# Nanobody mutations at the KH-like domain of Der

The target was the KH-like domain of the GTPase Der from Nautilia profundicola.

Target sequence: KRIPTATLNKWIEEATIRHHLPTDIGGKEVKIFYATQYKTKPPTIALIMNRNKLHFSYRRYLVNFLRKKEDFEGTPIIFVARKKG

Starting nanobody, numbered sequentially along the chain: EVQLVESGGGLVQAGGSLRLFCAASGFTSNDGVFAWLRQAPGKRREWVATINYGGKADYADSVKDRFTISRDNAKNTVSLQMNSLKPEDTAIYFCARTAIEYRGGVIELNIYWGQGTQVTVSS

Folding the sequences together gives this model.
């Protein structure tokens, strides 16, 4: 299943306003700028961020949040953090 | 200029009710998500409720069935009706709203915050 980019980003919008990403060790804000799904088997979502790593607990939060929007039938959802430029 | 202004906070006795308001201005789109979050002394900020443009509301378990979030898209406002208040609800309450902005040909999600309004529930 491929989620349209606009729909996916609406879901990320809801997720991030509910639960702010943890700051990094230096106390600086960690931010997701946008998301896009580029694989379907397994569903793989790139998160364009100001960091190249997503905190483990936040990844679990996002997986749980997204499954409430789209049931991938229990298939693992893969997140790949990419640092913006 | 983007601005969020909260109002309606105050002192109330346990079991009482209070209604918070948030007025938004300066946003270029009308499809953002509104949220209320709160921060009690010495604690991390926690989510209370969200409402999307279509009016779908969700609540934290600790306030479910006591609090009601609503929005007026024409006035660009959001409110939080708080009933059956407990001392544990004492906190600074923040209004927040998302905006999806375009910068250099790409989308960028931003979250804007108000200054907060104090709610104190006495036993």

All structures and binding changes were computed predictions, not laboratory measurements.

## Asp31 to Tyr and Val33 to Glu

Once Asp31 to Tyr and Val33 to Glu were made in CDR1, the predicted interaction was severely undermined relative to the start. Val33 had rested against target Glu13, which Asp31 only grazed. The mutant could not be placed reliably. Repulsion between the new glutamate and Glu13 was plausible, but neither mutation was tested alone.

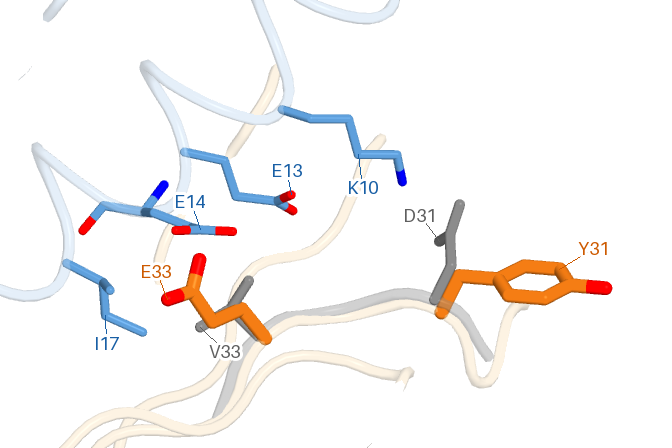
Val33 to Glu and Asp31 to Tyr overlaid on the earlier pose, with old side chains gray, new ones orange, and target Lys10, Glu13, Glu14 and Ile17 blue. Each close-up shows one of several predicted models, with close polar atoms joined by dashes; a bond that most other predictions lack is treated as absent in the text.

## Thr98 to Leu and Ile111 to Ala

As long as Thr98 to Leu and Ile111 to Ala were included, the binder was expected to fall far short of the running best. In CDR3, Thr98 had hydrogen-bonded to target Glu13 and touched Ile17, while Ile111 covered target Thr16 and Ile17. No dependable pose emerged, perhaps because a hydroxyl and nonpolar surface were lost together.

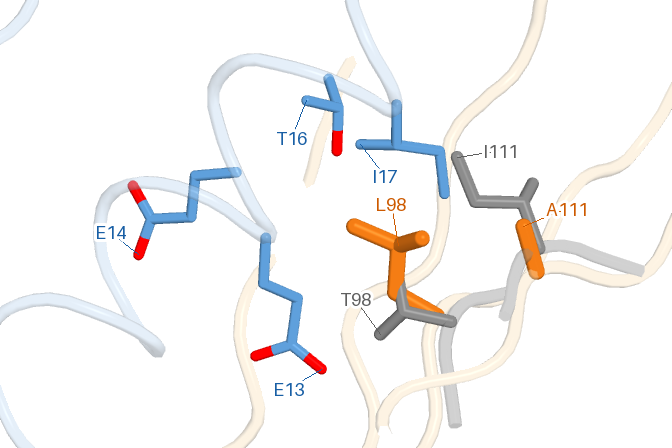
Thr98 to Leu and Ile111 to Ala on the earlier pose, with target Glu13, Glu14, Thr16 and Ile17.

## Gly32 to His and Ala96 to Tyr

The predicted consequence of Gly32 to His and Ala96 to Tyr was greatly weakened binding. Gly32 in CDR1 had skimmed target Glu13, and Ala96 in CDR3 had sat against target Ile17. Enlarging both may have crowded the target's helix, although the mutant's placement was too uncertain to tell.

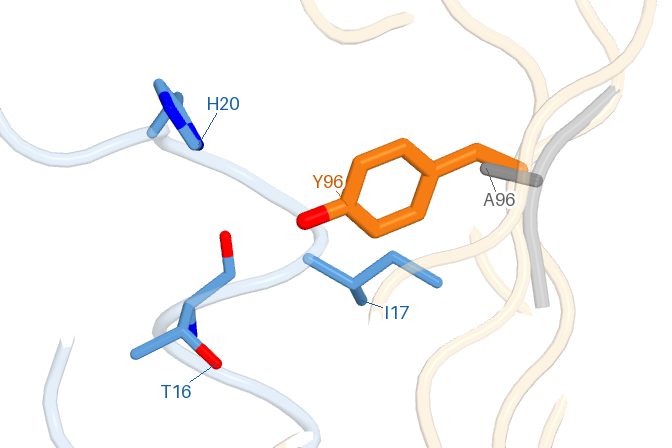
Ala96 to Tyr on the earlier pose, with target Thr16, Ile17 and His20.

## Phe34 to Pro and Thr98 to Val

Given Phe34 to Pro and Thr98 to Val, the model expected sharply diminished binding and offered no trustworthy pose. Phe34 in CDR1 had scarcely met target Ile17, so proline may have acted by disturbing the nanobody's backbone. Valine kept the shape of Thr98 but lacked its hydroxyl for bonding to target Glu13.

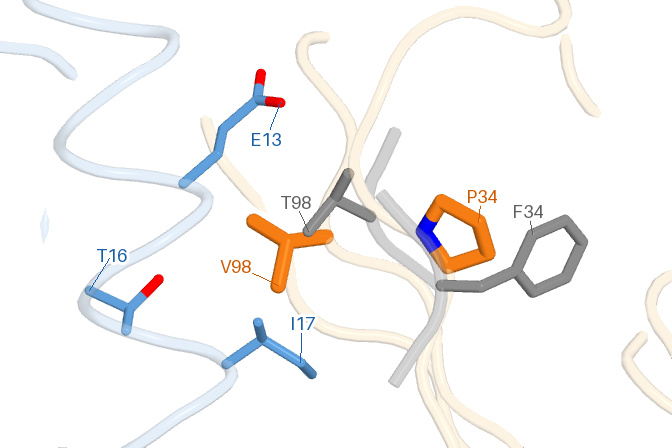
Thr98 to Val and Phe34 to Pro, with target Glu13, Thr16 and Ile17.

## Ile111 to Leu

Applied to the running best, Ile111 to Leu disfavored predicted binding. Isoleucine had reached both Thr16 and Ile17 on the target's helix, whereas leucine kept only Ile17. Since the two side chains are equal in size and similarly nonpolar, the position of the branch probably determined the fit.

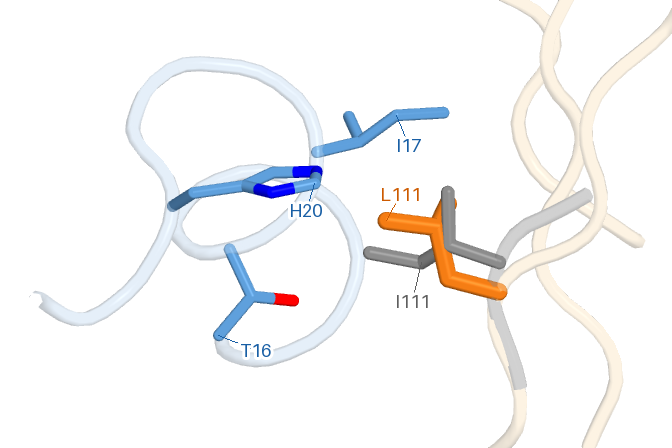
Ile111 to Leu, with target Thr16, Ile17 and His20.

## Ala96 to Ile

Once Ala96 to Ile was made, the modelled interaction was badly undermined, and the binder had no reliable placement. Alanine's methyl group had nestled against target Ile17. Together with the earlier tyrosine design, this suggested a space too tight for a large side chain, even a hydrophobic one.

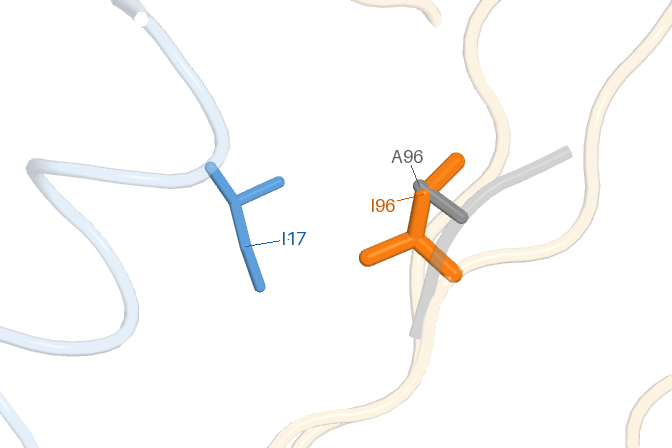
Ala96 to Ile, with target Ile17.

## Val106 to Asp and Asn110 to Gln

With Val106 to Asp and Asn110 to Gln included in CDR3, the binder was predicted to outbind the running best, and both were carried forward. Valine had only brushed target Lys84, whereas aspartate lay against it and formed a salt bridge. The longer Gln110 kept asparagine's hydrogen bond to target Lys31, while binder Ile100 lost its packing against target Glu13. This design alone could not apportion the gain.

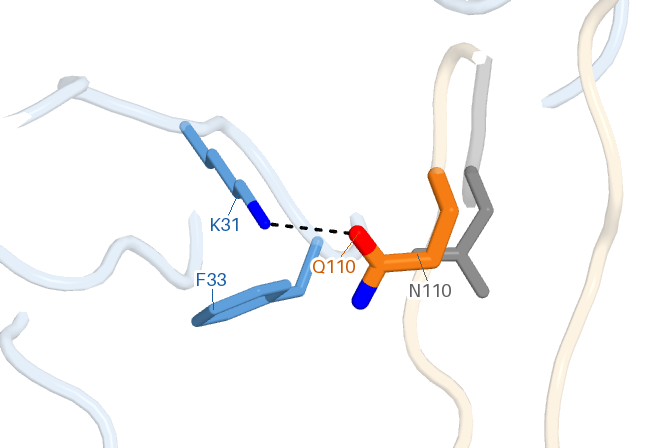
Asn110 to Gln, with target Lys31 and Phe33.

## Asn52 to Arg and Thr98 to Tyr

The computed consequence of Asn52 to Arg and Thr98 to Tyr was much weaker binding. Asn52 in CDR2 had made marginal contact with target Glu14. Tyrosine retained a hydroxyl, but its ring was probably too large for threonine's place against target Glu13 and Ile17. Without a credible pose, arginine's share remained unclear.

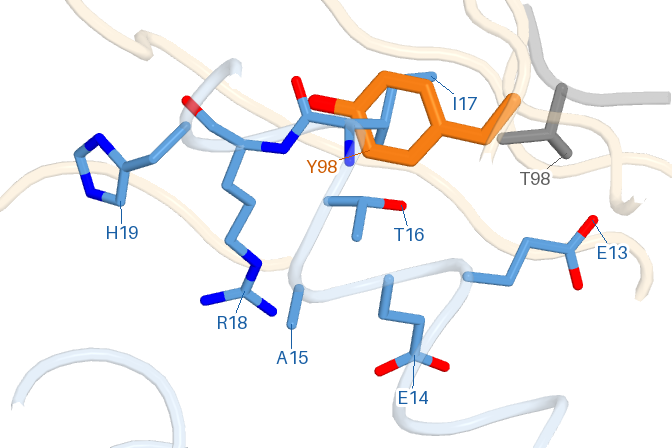
Thr98 to Tyr on the earlier pose, with target residues Glu13 through His19.

## Thr98 to Ala and Asp106 to Gln

Given Thr98 to Ala and Asp106 to Gln, the model expected diminished binding. Ala98 still touched target Glu13 but lost the hydrogen bond and the contact with target Ile17. Neutral Gln106 gave up the salt bridge and only skirted target Tyr34 and Lys84. A new bridge from binder Asp31 to target Lys10 apparently did not compensate.

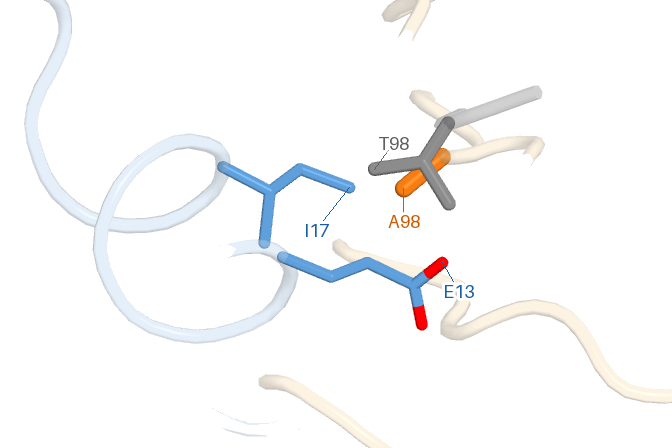
Thr98 to Ala, with target Glu13 and Ile17.

## Ile107 to Pro

Applied to the running best, Ile107 to Pro favored predicted binding and was retained. Both side chains lay against Tyr34 on a target strand, so the contacts did not explain the gain. Proline restricts backbone rotation and may have steadied CDR3 in a suitable shape.

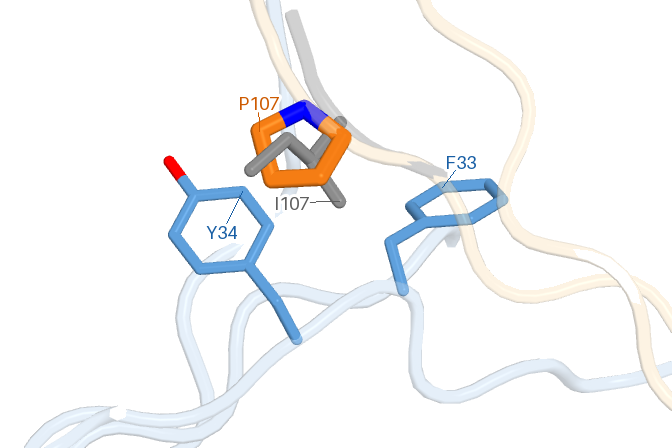
Ile107 to Pro, with target Phe33 and Tyr34.

## Thr98 to Lys and Gln110 to Val

Once Thr98 to Lys and Gln110 to Val were made, the predicted interaction was greatly undermined, leaving the pose unresolved. Valine could not reproduce glutamine's side-chain hydrogen bond to target Lys31. Lysine complemented target Glu13 in charge but may have been too long for the site threonine had occupied.

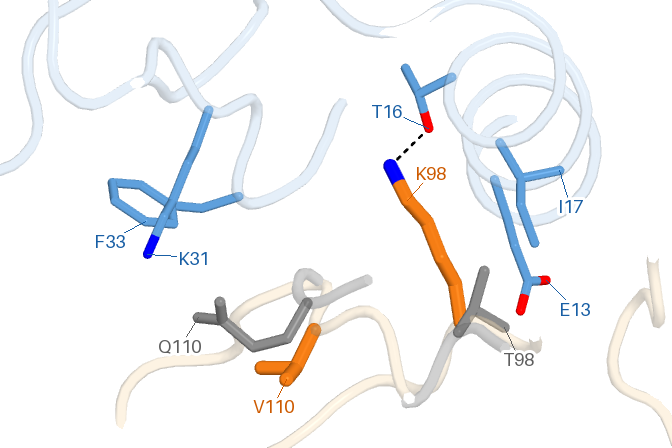
Thr98 to Lys and Gln110 to Val, with target Glu13, Thr16, Ile17, Lys31 and Phe33.

## Asn52 to Thr and Ile100 to Met

As long as Asn52 to Thr and Ile100 to Met were included, the binder was expected to outbind the running best, and both were kept. Neither old residue had a consistent target contact at this stage. Thr52 settled against target Glu14, and flexible Met100 in CDR3 lightly touched target Asn9, Glu13 and Phe33. Binder Val33 lost its packing against Glu13. Either mutation could have supplied the benefit.

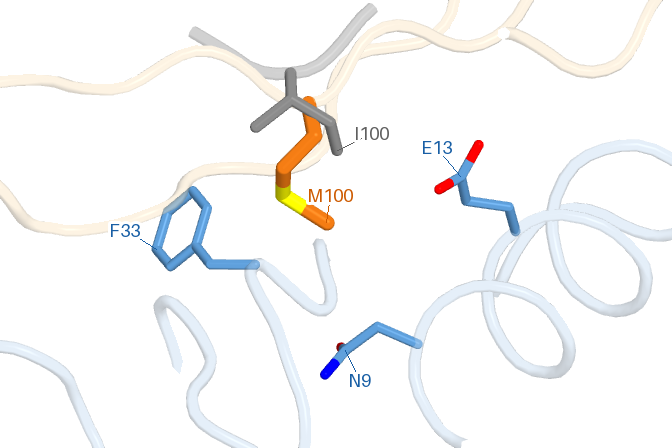
Ile100 to Met, with target Asn9, Glu13 and Phe33.

## Thr50 to Phe

The predicted consequence of Thr50 to Phe in CDR2 was drastically weakened binding. Threonine had grazed target Ile17 and Arg18, whereas phenylalanine leaned on target Glu14. Binder Glu108 gained packing against target Lys84, and binder Asp58 no longer lay near the like charge of Glu14. These seemingly helpful changes did not explain the loss, though the ring's bulk may have strained the fit.

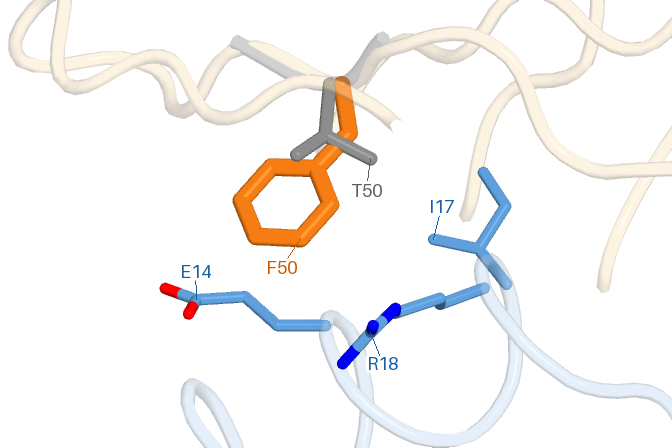
Thr50 to Phe, with target Glu14, Ile17 and Arg18.

## Met100 to Gln and Pro107 to Phe

Given Met100 to Gln and Pro107 to Phe, the model expected poorer binding. Gln100 lost methionine's light contacts, and Phe107 only skimmed target Phe33 and Tyr34, where proline had packed against Tyr34. Binder Asp106 lost its packing and salt bridge with target Lys84, although binder Val33 and Glu108 gained packing against target Glu13 and Lys84, respectively. The pattern suggested a shift in CDR3.

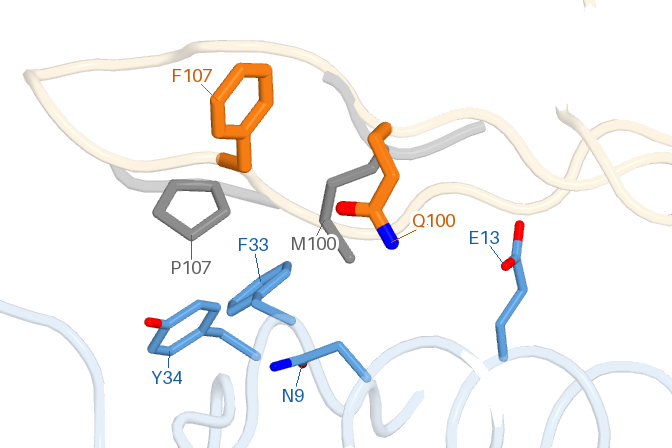
Pro107 to Phe and Met100 to Gln, with target Asn9, Glu13, Phe33 and Tyr34.

## Asp31 to Trp and Asp58 to Gln

Applied to the running best, Asp31 to Trp and Asp58 to Gln disfavored modelled binding. Trp31 gained only a glancing contact with target Lys10. In CDR2, Gln58 removed a like charge near target Glu14 but traded packing and a salt bridge with target Arg18 for a hydrogen bond. Binder Asp106 also lost its bridge to target Lys84 as binder Glu108 packed there. The lost charge pairs may have outweighed the gains.

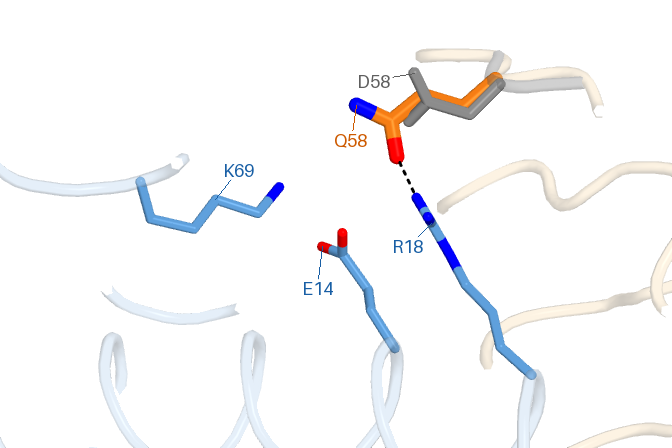
Asp58 to Gln, with target Glu14, Arg18 and Lys69.

## Thr52 to Arg

Once Thr52 to Arg was made, the computed interaction was undermined. Arginine preserved threonine's packing against target Glu14 and added a salt bridge to it, but also brought positive charge near target Lys69. That repulsion, or the cost of confining a long side chain, may have exceeded the bridge's value.

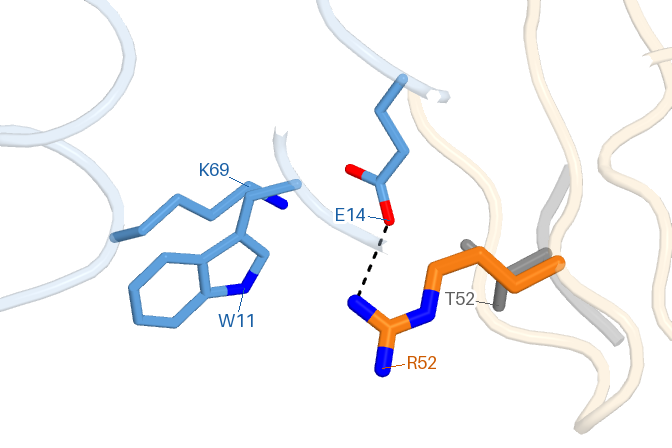
Thr52 to Arg, with target Trp11, Glu14 and Lys69.

## Asp106 to Val

With Asp106 to Val included, the binder was predicted to track the running best closely, and the mutation was not adopted. Valine lost the salt bridge and merely brushed target Tyr34 and Lys84, while binder Glu108 gained packing against that lysine. The bridge therefore seemed dispensable here, hinting that Gln110 had contributed to the earlier paired gain, although the surrounding sequence had since changed.

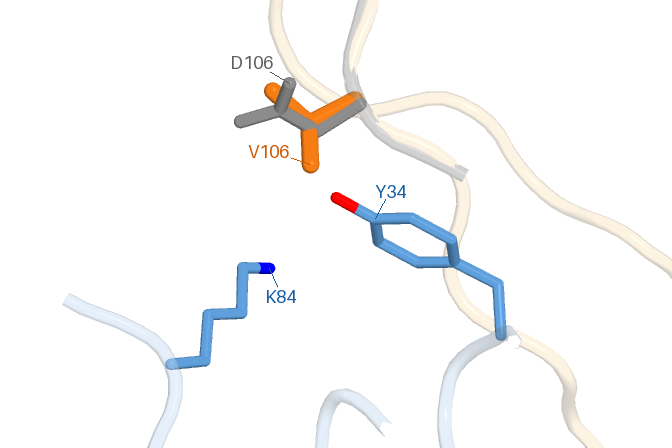
Asp106 to Val, with target Tyr34 and Lys84.

## The overall best design

The best design combined Asn52 to Thr, Ile100 to Met, Val106 to Asp, Ile107 to Pro and Asn110 to Gln. Its interface was confidently modelled, and its predicted binding was far better than that of the start.

Final sequence: EVQLVESGGGLVQAGGSLRLFCAASGFTSNDGVFAWLRQAPGKRREWVATITYGGKADYADSVKDRFTISRDNAKNTVSLQMNSLKPEDTAIYFCARTAMEYRGGDPELQIYWGQGTQVTVSS

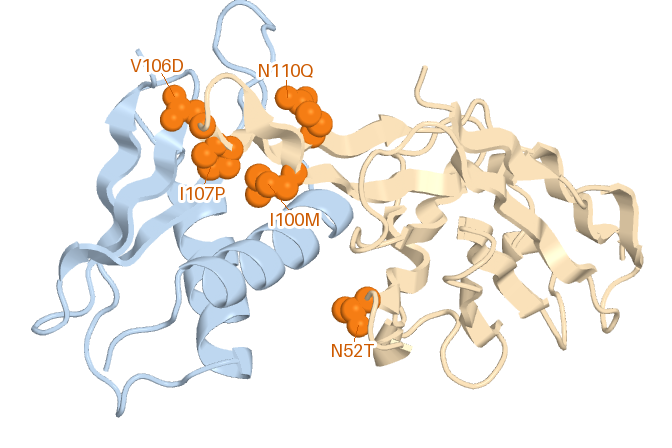
The final complex, with the target pale blue, the binder pale orange and side chains that differ from the start as orange spheres.

## What this target wants from a binder

Against the target's helix, the predictions favored closely fitted binder residues: small Ala96 on target Ile17, beta-branched Ile111 across target Thr16 and Ile17, and Thr98 offering a hydroxyl to target Glu13. Every design replacing Thr98 fared worse, though each carried a second mutation. In CDR2, they favored compact Thr50 and Thr52, with acidic Asp58 joining framework Trp47 against target Arg18.

Along the target's strand and loops, the favored CDR3 placed Pro107 against target Tyr34, paired the backbone of Leu109 with that of target Phe33, and offered the amide of Gln110 to target Lys31. Binder Glu108 and Asp106 both bridged to target Lys84, although valine served about equally well at 106.

The predictions argued against bulk at binder positions 50 and 96, and probably 98, altered branching at 111, and arginine at 52, where reaching an opposite charge also meant approaching a like one.